Mutations in an antibody Fv designed against the copper chaperone CopZ

The target is CopZ from Cytophagales, a member of a family of small proteins that carry copper inside cells. The modelled binding site spans a helix bearing several charged residues and the neighbouring strands, which expose both side chains and backbone groups.

Target sequence: MLMELLKFKTNLTSEENVATVTPMLDKKENISQWNVDTDDADHILSITGNDVDPQQVENLLQEAGFSAELLQVIGMGGSDL

Starting Fv: VH: QVQLQESGPGLVKPSETLSLTCTVSGFSVSESKWHWVRQAPGKGLEWLGVIDYDGDTTYNTPFTSRLTISVDTSKNQFSLKLSSVTAADTAVYYCAREYNQYFDHWGQGTLVTVSS VL: EIVLTQSPDFQSVTPKEKVTITCRASQSLVKFLHWYQQKPDQSPKLLIKHASTLQSGIPSRFSGSGSGTDFTLTINSLEAEDAATYYCQQVSKGRSTFGQGTKLEIK

Backbone model:
């Protein structure tokens, strides 16, 4: 019911880096969509989903050898998405 | 540089199985998600299905009973089998790589005609 | 299932004209909407990713905008080589759908 957009600053600078974390993000059932802007200076990871725990995302990237820092959480459309 | 190339018979008889292979070069087939998309003559793009890094597949609903997608990591290929074909399955078939939730590389496409 | 509806289905256009194509999604995609160009007898080619980001190697006359359910592809000064069919596309939870396509022809 709580659909959210989360944005993280990351060090995912290349196609290979994104490919490395892709399976871990795709396996999260509460993540609906995600992308990484590798051309941006902050390499923003954007995630939409329900009740996505920012700490779990940070842990996933760390486990793969990268880092993520939560920058923003935006609620989308209130409680009845 | 990543490249994809479809191959297989261009003519298939009705009721038989359409079988295609996509050969991947410049990238390991085990490290991405791979899609099949088709396009009937004069029509739009139709997504068929995907196979992921674990060999798990997701198929477009109309095709769940007829479609099989598989991977051969030793040949760096993935394949499509579509059973019980009819003339409605005549189309150009494309393979594509998913990266960052969009399709960044496509094969050239191969026409498959279903005719007796 | 997420349905993508494009408008118009077909447009006859004049070189140097500004052309606008729309894509409407049946539910919010935020910015997770992509655009592809397909010239006759060719495979699709990625133009715009994530609503507004131009793919490397694509001319700057192409731009994308929108978020949520309403998205727009704009060609600011049409060239003859832009005669093609354009598709919007999304990927969500392992599934993909395409819009029905918009065909541009040169007058």
């Amino acid at each position: 019911m709580l659909m959210e957009l989360l944005k993280f600053k990351t060090n995912l600078t290349s196609e290979e880096n994104v490919a490395t974390v892709t399976p871990m993000l795709d396996k999260k059932e509460n993540i609906s969509q995600w992308n990484v802007d590798t051309d941006d200076a902050d390499h923003i990871l954007s995630i939409t989903g329900n009740d996505v725990d920012p700490q779990q995302v940070e842990n996933l990237l760390q486990e793969a050898g990268f880092s993520a820092e939560l920058l923003q959480v935006i609620g989308m459309g209130g409680s009845d998405l | 540089q990543v490249q994809l190339q479809e191959s297989g018979p261009g003519l298939v008889k009705p009721s038989e199985t359409l079988s295609l292979t996509c050969t991947v070069s410049g990238f390991s087939v085990s490290e991405s998600k791979w899609h099949w998309v088709r396009q009937a003559p004069g029509k739009g793009l139709e997504w068929l299905g995907v196979i992921d890094y674990d060999g798990d597949t997701t198929y477009n609903t109309p095709f769940t009973s007829r479609l099989t997608i598989s991977v051969d990591t030793s040949k760096n290929q993935f394949s499509l089998k579509l059973s019980s074909v009819t003339a409605a399955d005549t189309a150009v078939y494309y393979c594509a790589r998913e990266y960052n939730q969009y399709f960044d590389h496509w094969g050239q496409g191969t026409l498959v005609t279903v005719s007796s | 299932e997420i349905v993508l509806t494009q408008s118009p289905d077909f447009q006859s256009v004049t070189p140097k004209e500004k052309v606008t194509i729309t894509c409407r999604a049946s539910q919010s995609l935020v910015k997770f909407l992509h655009w592809y160009q397909q010239k006759p007898d060719q495979s699709p080619k990625l133009l715009i990713k994530h609503a507004s980001t131009l793919q490397s190697g694509i001319p700057s006359r192409f731009s994308g905008s929108g978020s949520g359910t309403d998205f727009t592809l704009t060609i600011n000064s049409l060239e003859a080589e832009d005669a093609a069919t354009y598709y919007c596309q999304q990927v969500s939870k392992g599934r993909s759908t395409f819009g029905q396509g918009t065909k541009l022809e040169i007058k």

All structures and changes in binding described here are computed, and none has been checked by experiment. Numbering is sequential along each chain, and binder residues are marked heavy or light. Each candidate is made from, and compared with, the best design so far, called the incumbent.

If heavy Tyr53Trp + heavy Tyr99Trp + light Ser92Thr is introduced, binding is predicted to weaken. In the starting design, heavy Tyr53 lies against target Thr22, Pro23 and Asp26, heavy Tyr99 against target Glu15 and Val18, and light Ser92 against target Gln33. The candidate cannot be placed reliably on the target, so the loss cannot be traced to one contact or mutation. All three mutations are dropped.

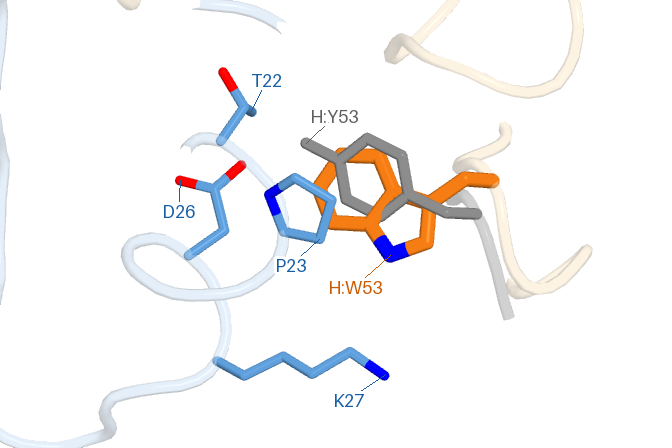
Heavy Tyr53Trp is shown with the old side chain in gray, the new one in orange, and target Thr22, Pro23, Asp26 and Lys27 in blue. Each close-up shows one of several predicted models, with close polar atoms joined by dashes; the text counts only contacts that most of the models share.

Given heavy Arg97Trp, binding is expected to be essentially unaltered. This CDR-H3 residue trades a salt bridge with target Glu15 for packing against it. Gains elsewhere, including a salt bridge from light Lys49 to target Asp39, may offset lost packing at target Thr22, Gln33 and Ser46. The incumbent stays.

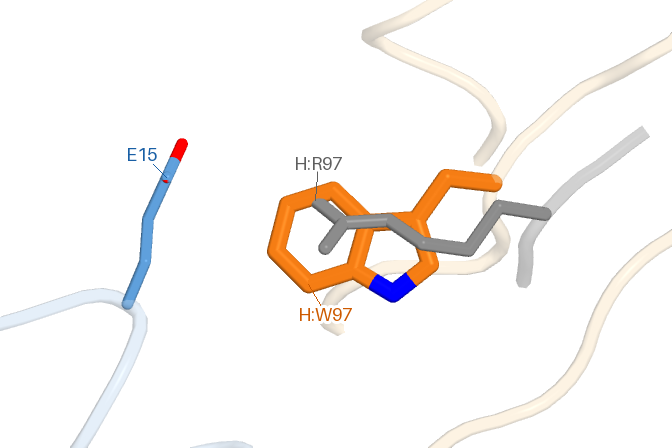
Heavy Arg97Trp is shown beside target Glu15.

Carrying heavy Gln101Ile, the Fv is predicted to bind far less readily. The CDR-H3 glutamine rests on target Trp34 and hydrogen bonds to its backbone. Isoleucine is branched near the main chain and has no polar group to offer, a plausible cause, although no dependable model of the new complex emerges. The glutamine is kept.

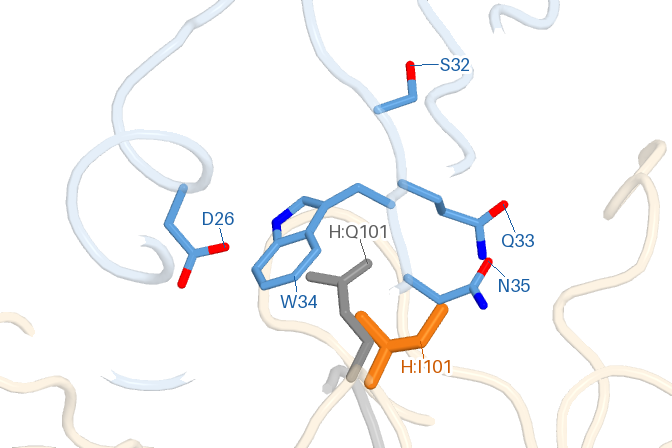
Heavy Gln101Ile is shown with target Asp26 and Ser32 through Asn35.

Under heavy Asn100Tyr, computed affinity falls sharply. The asparagine, also in CDR-H3, fits against target Asn35 and Val36 and hydrogen bonds to the latter's backbone. Such a close approach probably leaves no room for a ring, though the candidate's placement is too uncertain to show this. It is set aside.

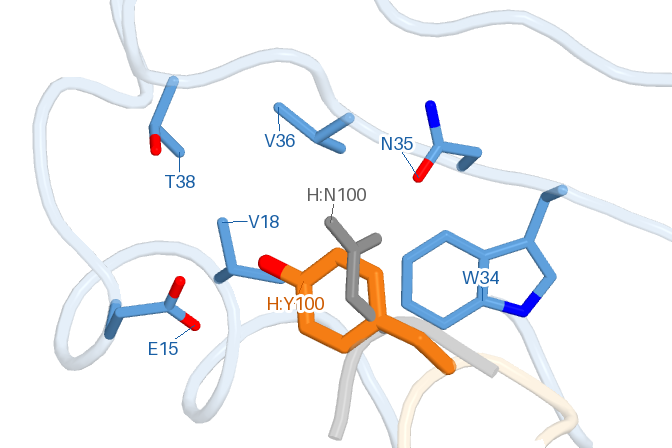
Heavy Asn100Tyr is shown near target Val18, Trp34, Asn35 and Val36.

If heavy Glu31Asp is introduced, predicted binding stays about the same. Neither acid holds a stable contact with the target from this CDR-H1 position. A new hydrogen bond between heavy Gln101 and target Asp26 brings no evident benefit, and the incumbent stands.

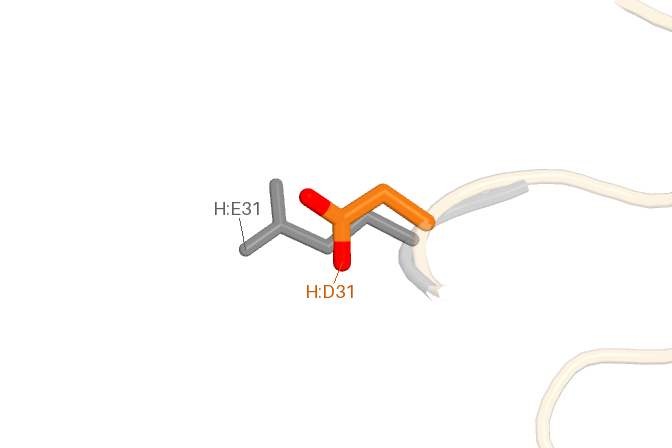
Heavy Glu31Asp is shown with no target residue near enough to draw.

Given heavy Tyr99Trp alone, binding is expected to be greatly diminished. The tyrosine's seat on target Glu15 and Val18 may not accommodate the larger indole, but there is no trustworthy bound structure to inspect. This mutation could by itself account for the first candidate's decline, and it is discarded.

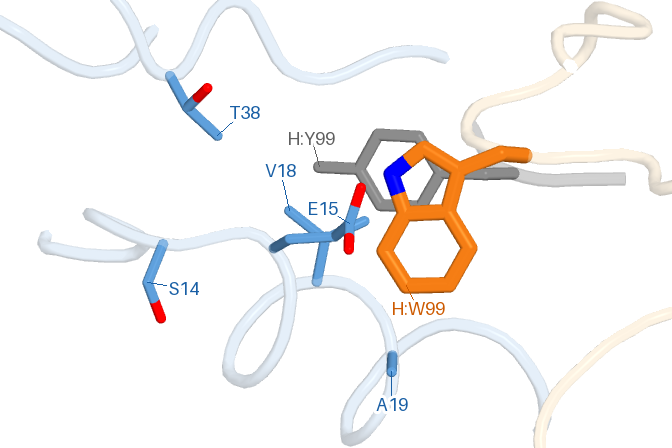
Heavy Tyr99Trp is shown with target Ser14, Glu15, Val18, Ala19 and Thr38.

With light Val30Phe, the Fv is predicted to bind more readily. The CDR-L1 valine touches target Thr48 and Met76, whereas phenylalanine keeps Thr48 and exchanges Met76 for Met3 and Leu5. The ring appears to cover a hydrophobic patch beyond valine's reach. This candidate becomes the incumbent.

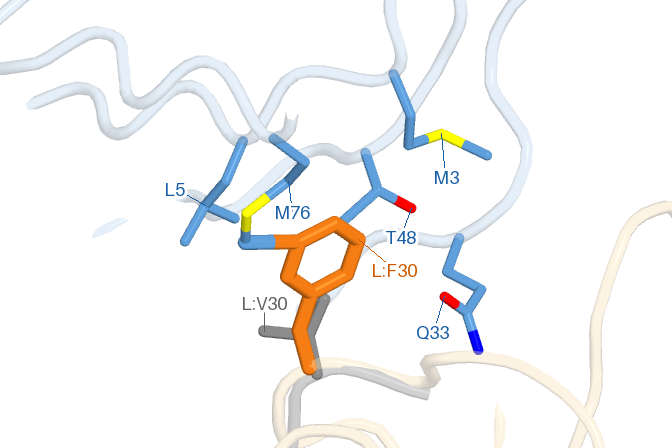
Light Val30Phe is shown with target Met3, Leu5, Thr48 and Met76.

Under light Leu29Phe, modelled affinity hardly moves. Both side chains only graze target Gln33 from CDR-L1, so the ring seems to add little buried surface, and heavy Gln101 loses its packing on that same residue. The mutation is not adopted here.

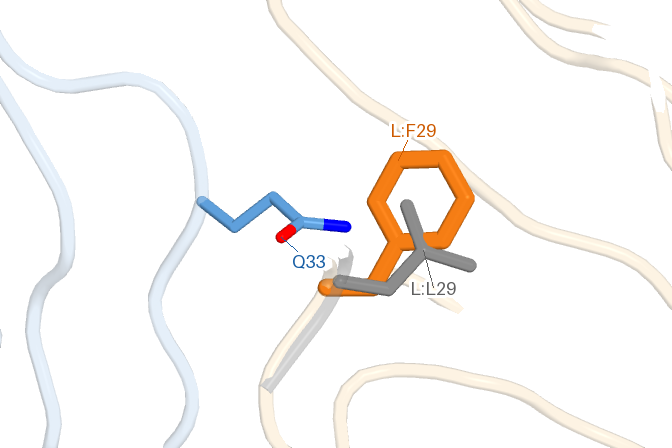
Light Leu29Phe is shown beside target Gln33.

If heavy Glu31Asp is introduced into the new incumbent, binding is again predicted to stay level. The position makes no lasting contact with either side chain, and the glutamate is retained.

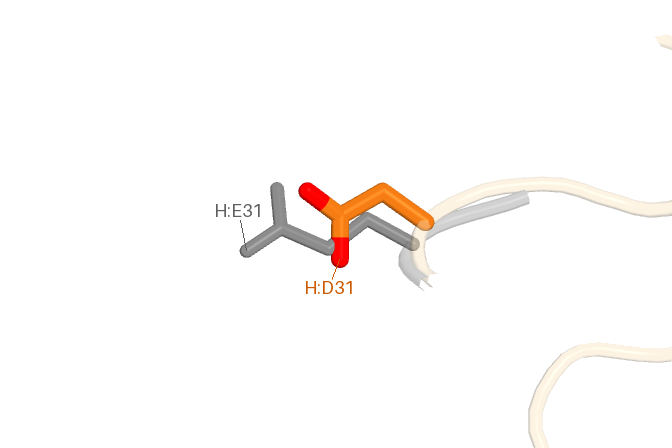
Heavy Glu31Asp is shown without target residues, as none lies close by.

Given heavy Gln101Phe, binding is expected to be diminished. The ring preserves packing on target Gln33 and Trp34 but forfeits the hydrogen bond to the Trp34 backbone. Nearby, heavy Tyr99 loses its hold on target Glu15 and Val18, and heavy Asn100 switches from packing to hydrogen bonding at target Asn35. Together with the isoleucine result, this suggests that the position needs a polar side chain. The incumbent is unchanged.

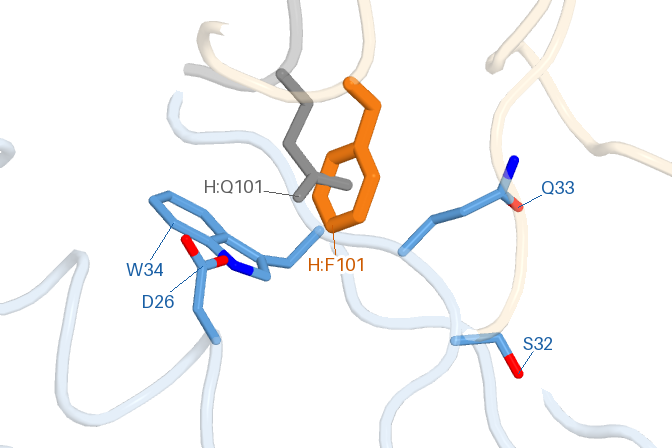
Heavy Gln101Phe is shown with target Asp26, Ser32, Gln33 and Trp34.

Bearing heavy Lys33Ala + light Phe30Tyr + light Arg95Leu, the Fv is predicted to bind less readily. The alanine removes a salt bridge from CDR-H1 to target Asp26. Light Tyr30 keeps target Leu5 and hydrogen bonds to Lys7, but gives up Met3 and Thr48. Light position 95 has no persistent contact before or after. Heavy Gln101 also shifts its hydrogen bond from target Trp34 to Asp26. The lost charge pair and reduced hydrophobic packing are both plausible causes, but neither is isolated. The set is dropped.

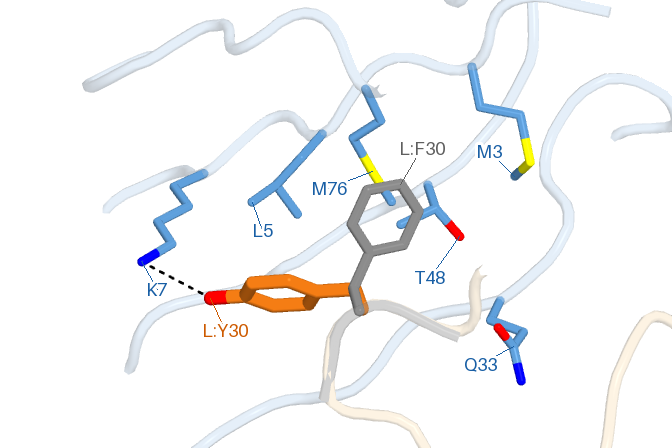
Light Phe30Tyr is shown with target Met3, Leu5, Lys7 and Thr48.

Under light Leu29Phe + light Val91Gln + light Ser92Phe, predicted affinity moves upward. Light positions 29 and 91, which previously only brushed target Gln33, now engage it through packing and a backbone hydrogen bond, respectively. In CDR-L3, light Phe92 covers target Met3, Ser32 and Gln33, where serine reached only Gln33. Light Phe30 releases target Met3, and heavy Gln101 again swaps its bond to target Trp34 for one to Asp26, so that swap appears tolerable. Fuller enclosure of target Gln33 may explain the gain. Light Leu29Phe was neutral alone, but the individual contributions here are unresolved. All three pass into the new incumbent.

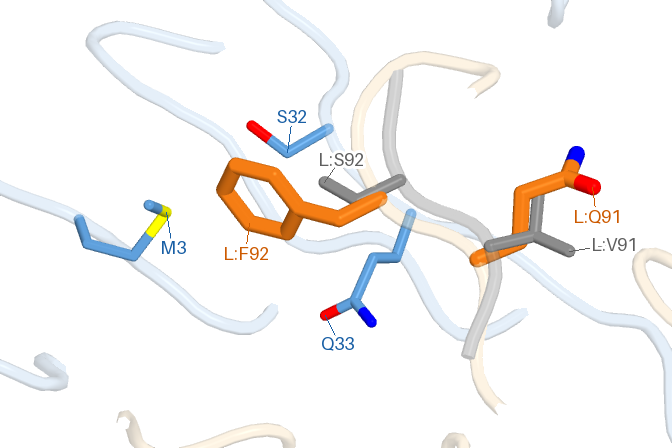
Light Ser92Phe and light Val91Gln are shown with target Met3, Ser32 and Gln33.

If heavy Thr57Ala is introduced, computed binding remains much the same. Neither residue engages the target steadily. Its CDR-H2 neighbours, heavy Asp52 and heavy Asp56, lose salt bridges to target Lys27, which suggests that those pairs contribute little. The threonine stays.

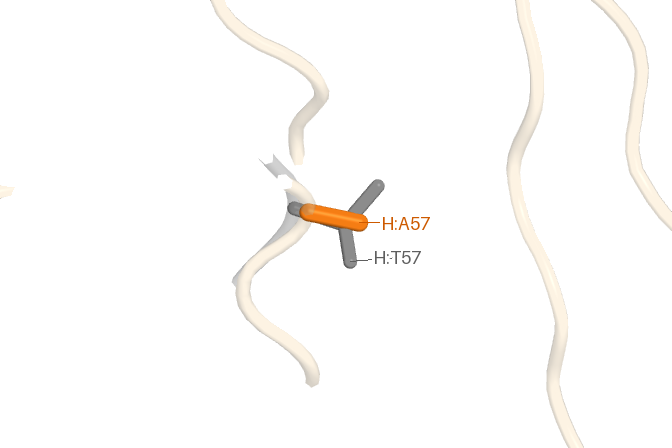
Heavy Thr57Ala is shown with no target residue in drawing range.

Given heavy Tyr102Arg, binding is expected to improve. The tyrosine has no stable partner on the target, whereas arginine reaches from CDR-H3 to hydrogen bond with target Asn35. That residue in turn loses a hydrogen bond from light His50 and packing from heavy Asn100. Elsewhere, light Phe32 gains target Leu5, and heavy Asp56 loses its salt bridge to target Lys27. The long, flexible arginine may be the better partner for Asn35, although the surrounding adjustments could also contribute. This candidate becomes the incumbent.

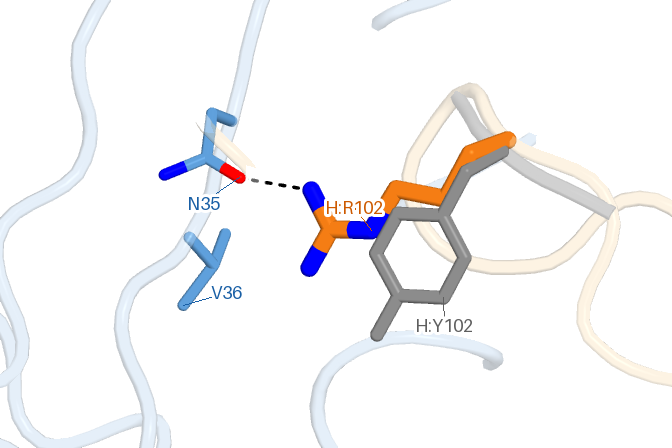
Heavy Tyr102Arg is shown with target Asn35 and Val36.

With heavy Tyr53Phe, the Fv is predicted to bind as before. The CDR-H2 ring still lies on target Thr22 and Pro23, and only the hydrogen bond to Asp26 disappears. The hydroxyl therefore seems dispensable, but removing it brings no advantage, and the tyrosine is kept.

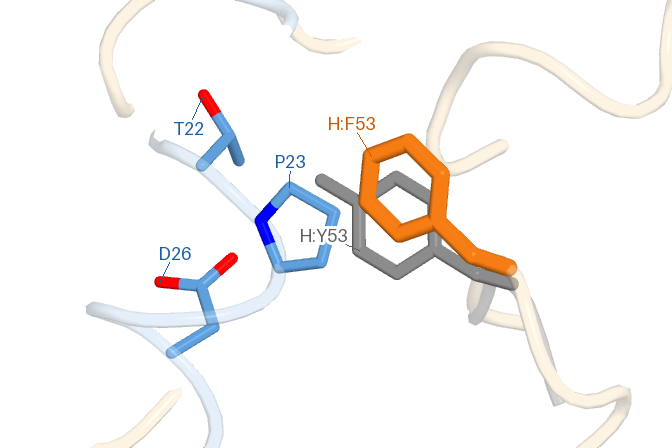
Heavy Tyr53Phe is shown with target Thr22, Pro23 and Asp26.

Under light Lys93His, modelled affinity holds roughly steady. Both CDR-L3 residues sit against target Ser32 and pair with it backbone to backbone, an interaction that needs no particular side chain. Histidine adds another hydrogen bond to Ser32 without apparent benefit and is not carried forward.

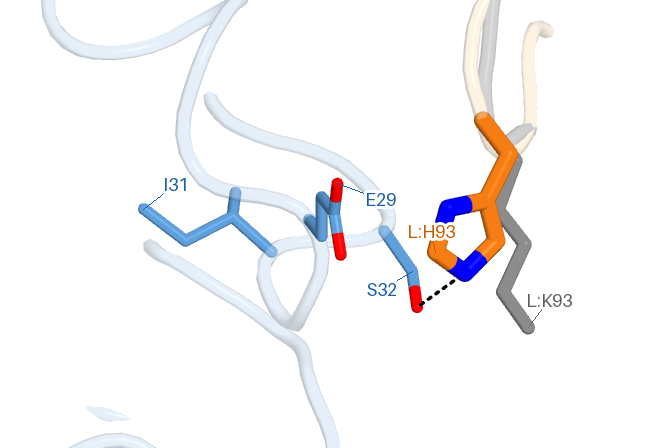
Light Lys93His is shown with target Glu29, Ile31 and Ser32.

The best design overall carries heavy Tyr102Arg + light Leu29Phe + light Val30Phe + light Val91Gln + light Ser92Phe. It is predicted to bind far better than the starting Fv, and its interface is modelled with confidence.

Final Fv: VH: QVQLQESGPGLVKPSETLSLTCTVSGFSVSESKWHWVRQAPGKGLEWLGVIDYDGDTTYNTPFTSRLTISVDTSKNQFSLKLSSVTAADTAVYYCAREYNQRFDHWGQGTLVTVSS VL: EIVLTQSPDFQSVTPKEKVTITCRASQSFFKFLHWYQQKPDQSPKLLIKHASTLQSGIPSRFSGSGSGTDFTLTINSLEAEDAATYYCQQQFKGRSTFGQGTKLEIK

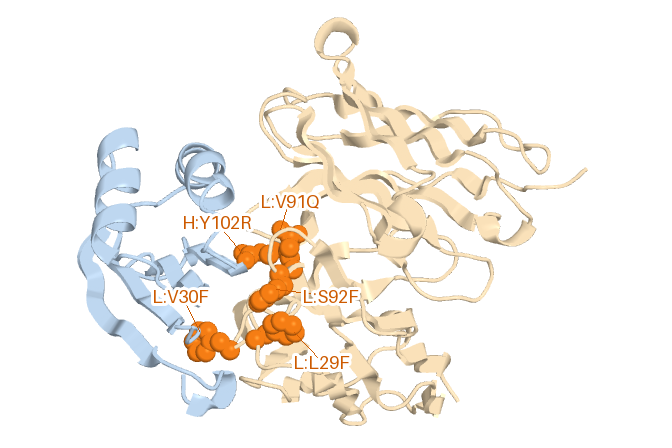
The final complex is shown with the target in pale blue, the binder in pale orange, and side chains that differ from the start as orange spheres.

On the strands of CopZ, the predictions favor broad aromatic coverage. Light Phe30, which finally rests on target Leu5, Lys7 and Leu81, helps as a single mutation. Light Phe29, Gln91 and Phe92 help as a group around target Gln33, beside the unchanged light Phe32. From CDR-H3, the predictions favor polar side chains: a compact heavy Asn100 at the backbone of target Val36, heavy Gln101 between target Trp34 and Asp26, and heavy Arg102 reaching target Asn35.

Along the helix, they favor keeping tyrosine at heavy 99 and accept tyrosine or phenylalanine at heavy 53. Keeping heavy Lys33 opposite target Asp26 is prudent, though its role is not isolated. The changes to avoid are larger rings at heavy 99 and 100 and nonpolar replacements at heavy 101, all of which lower predicted binding.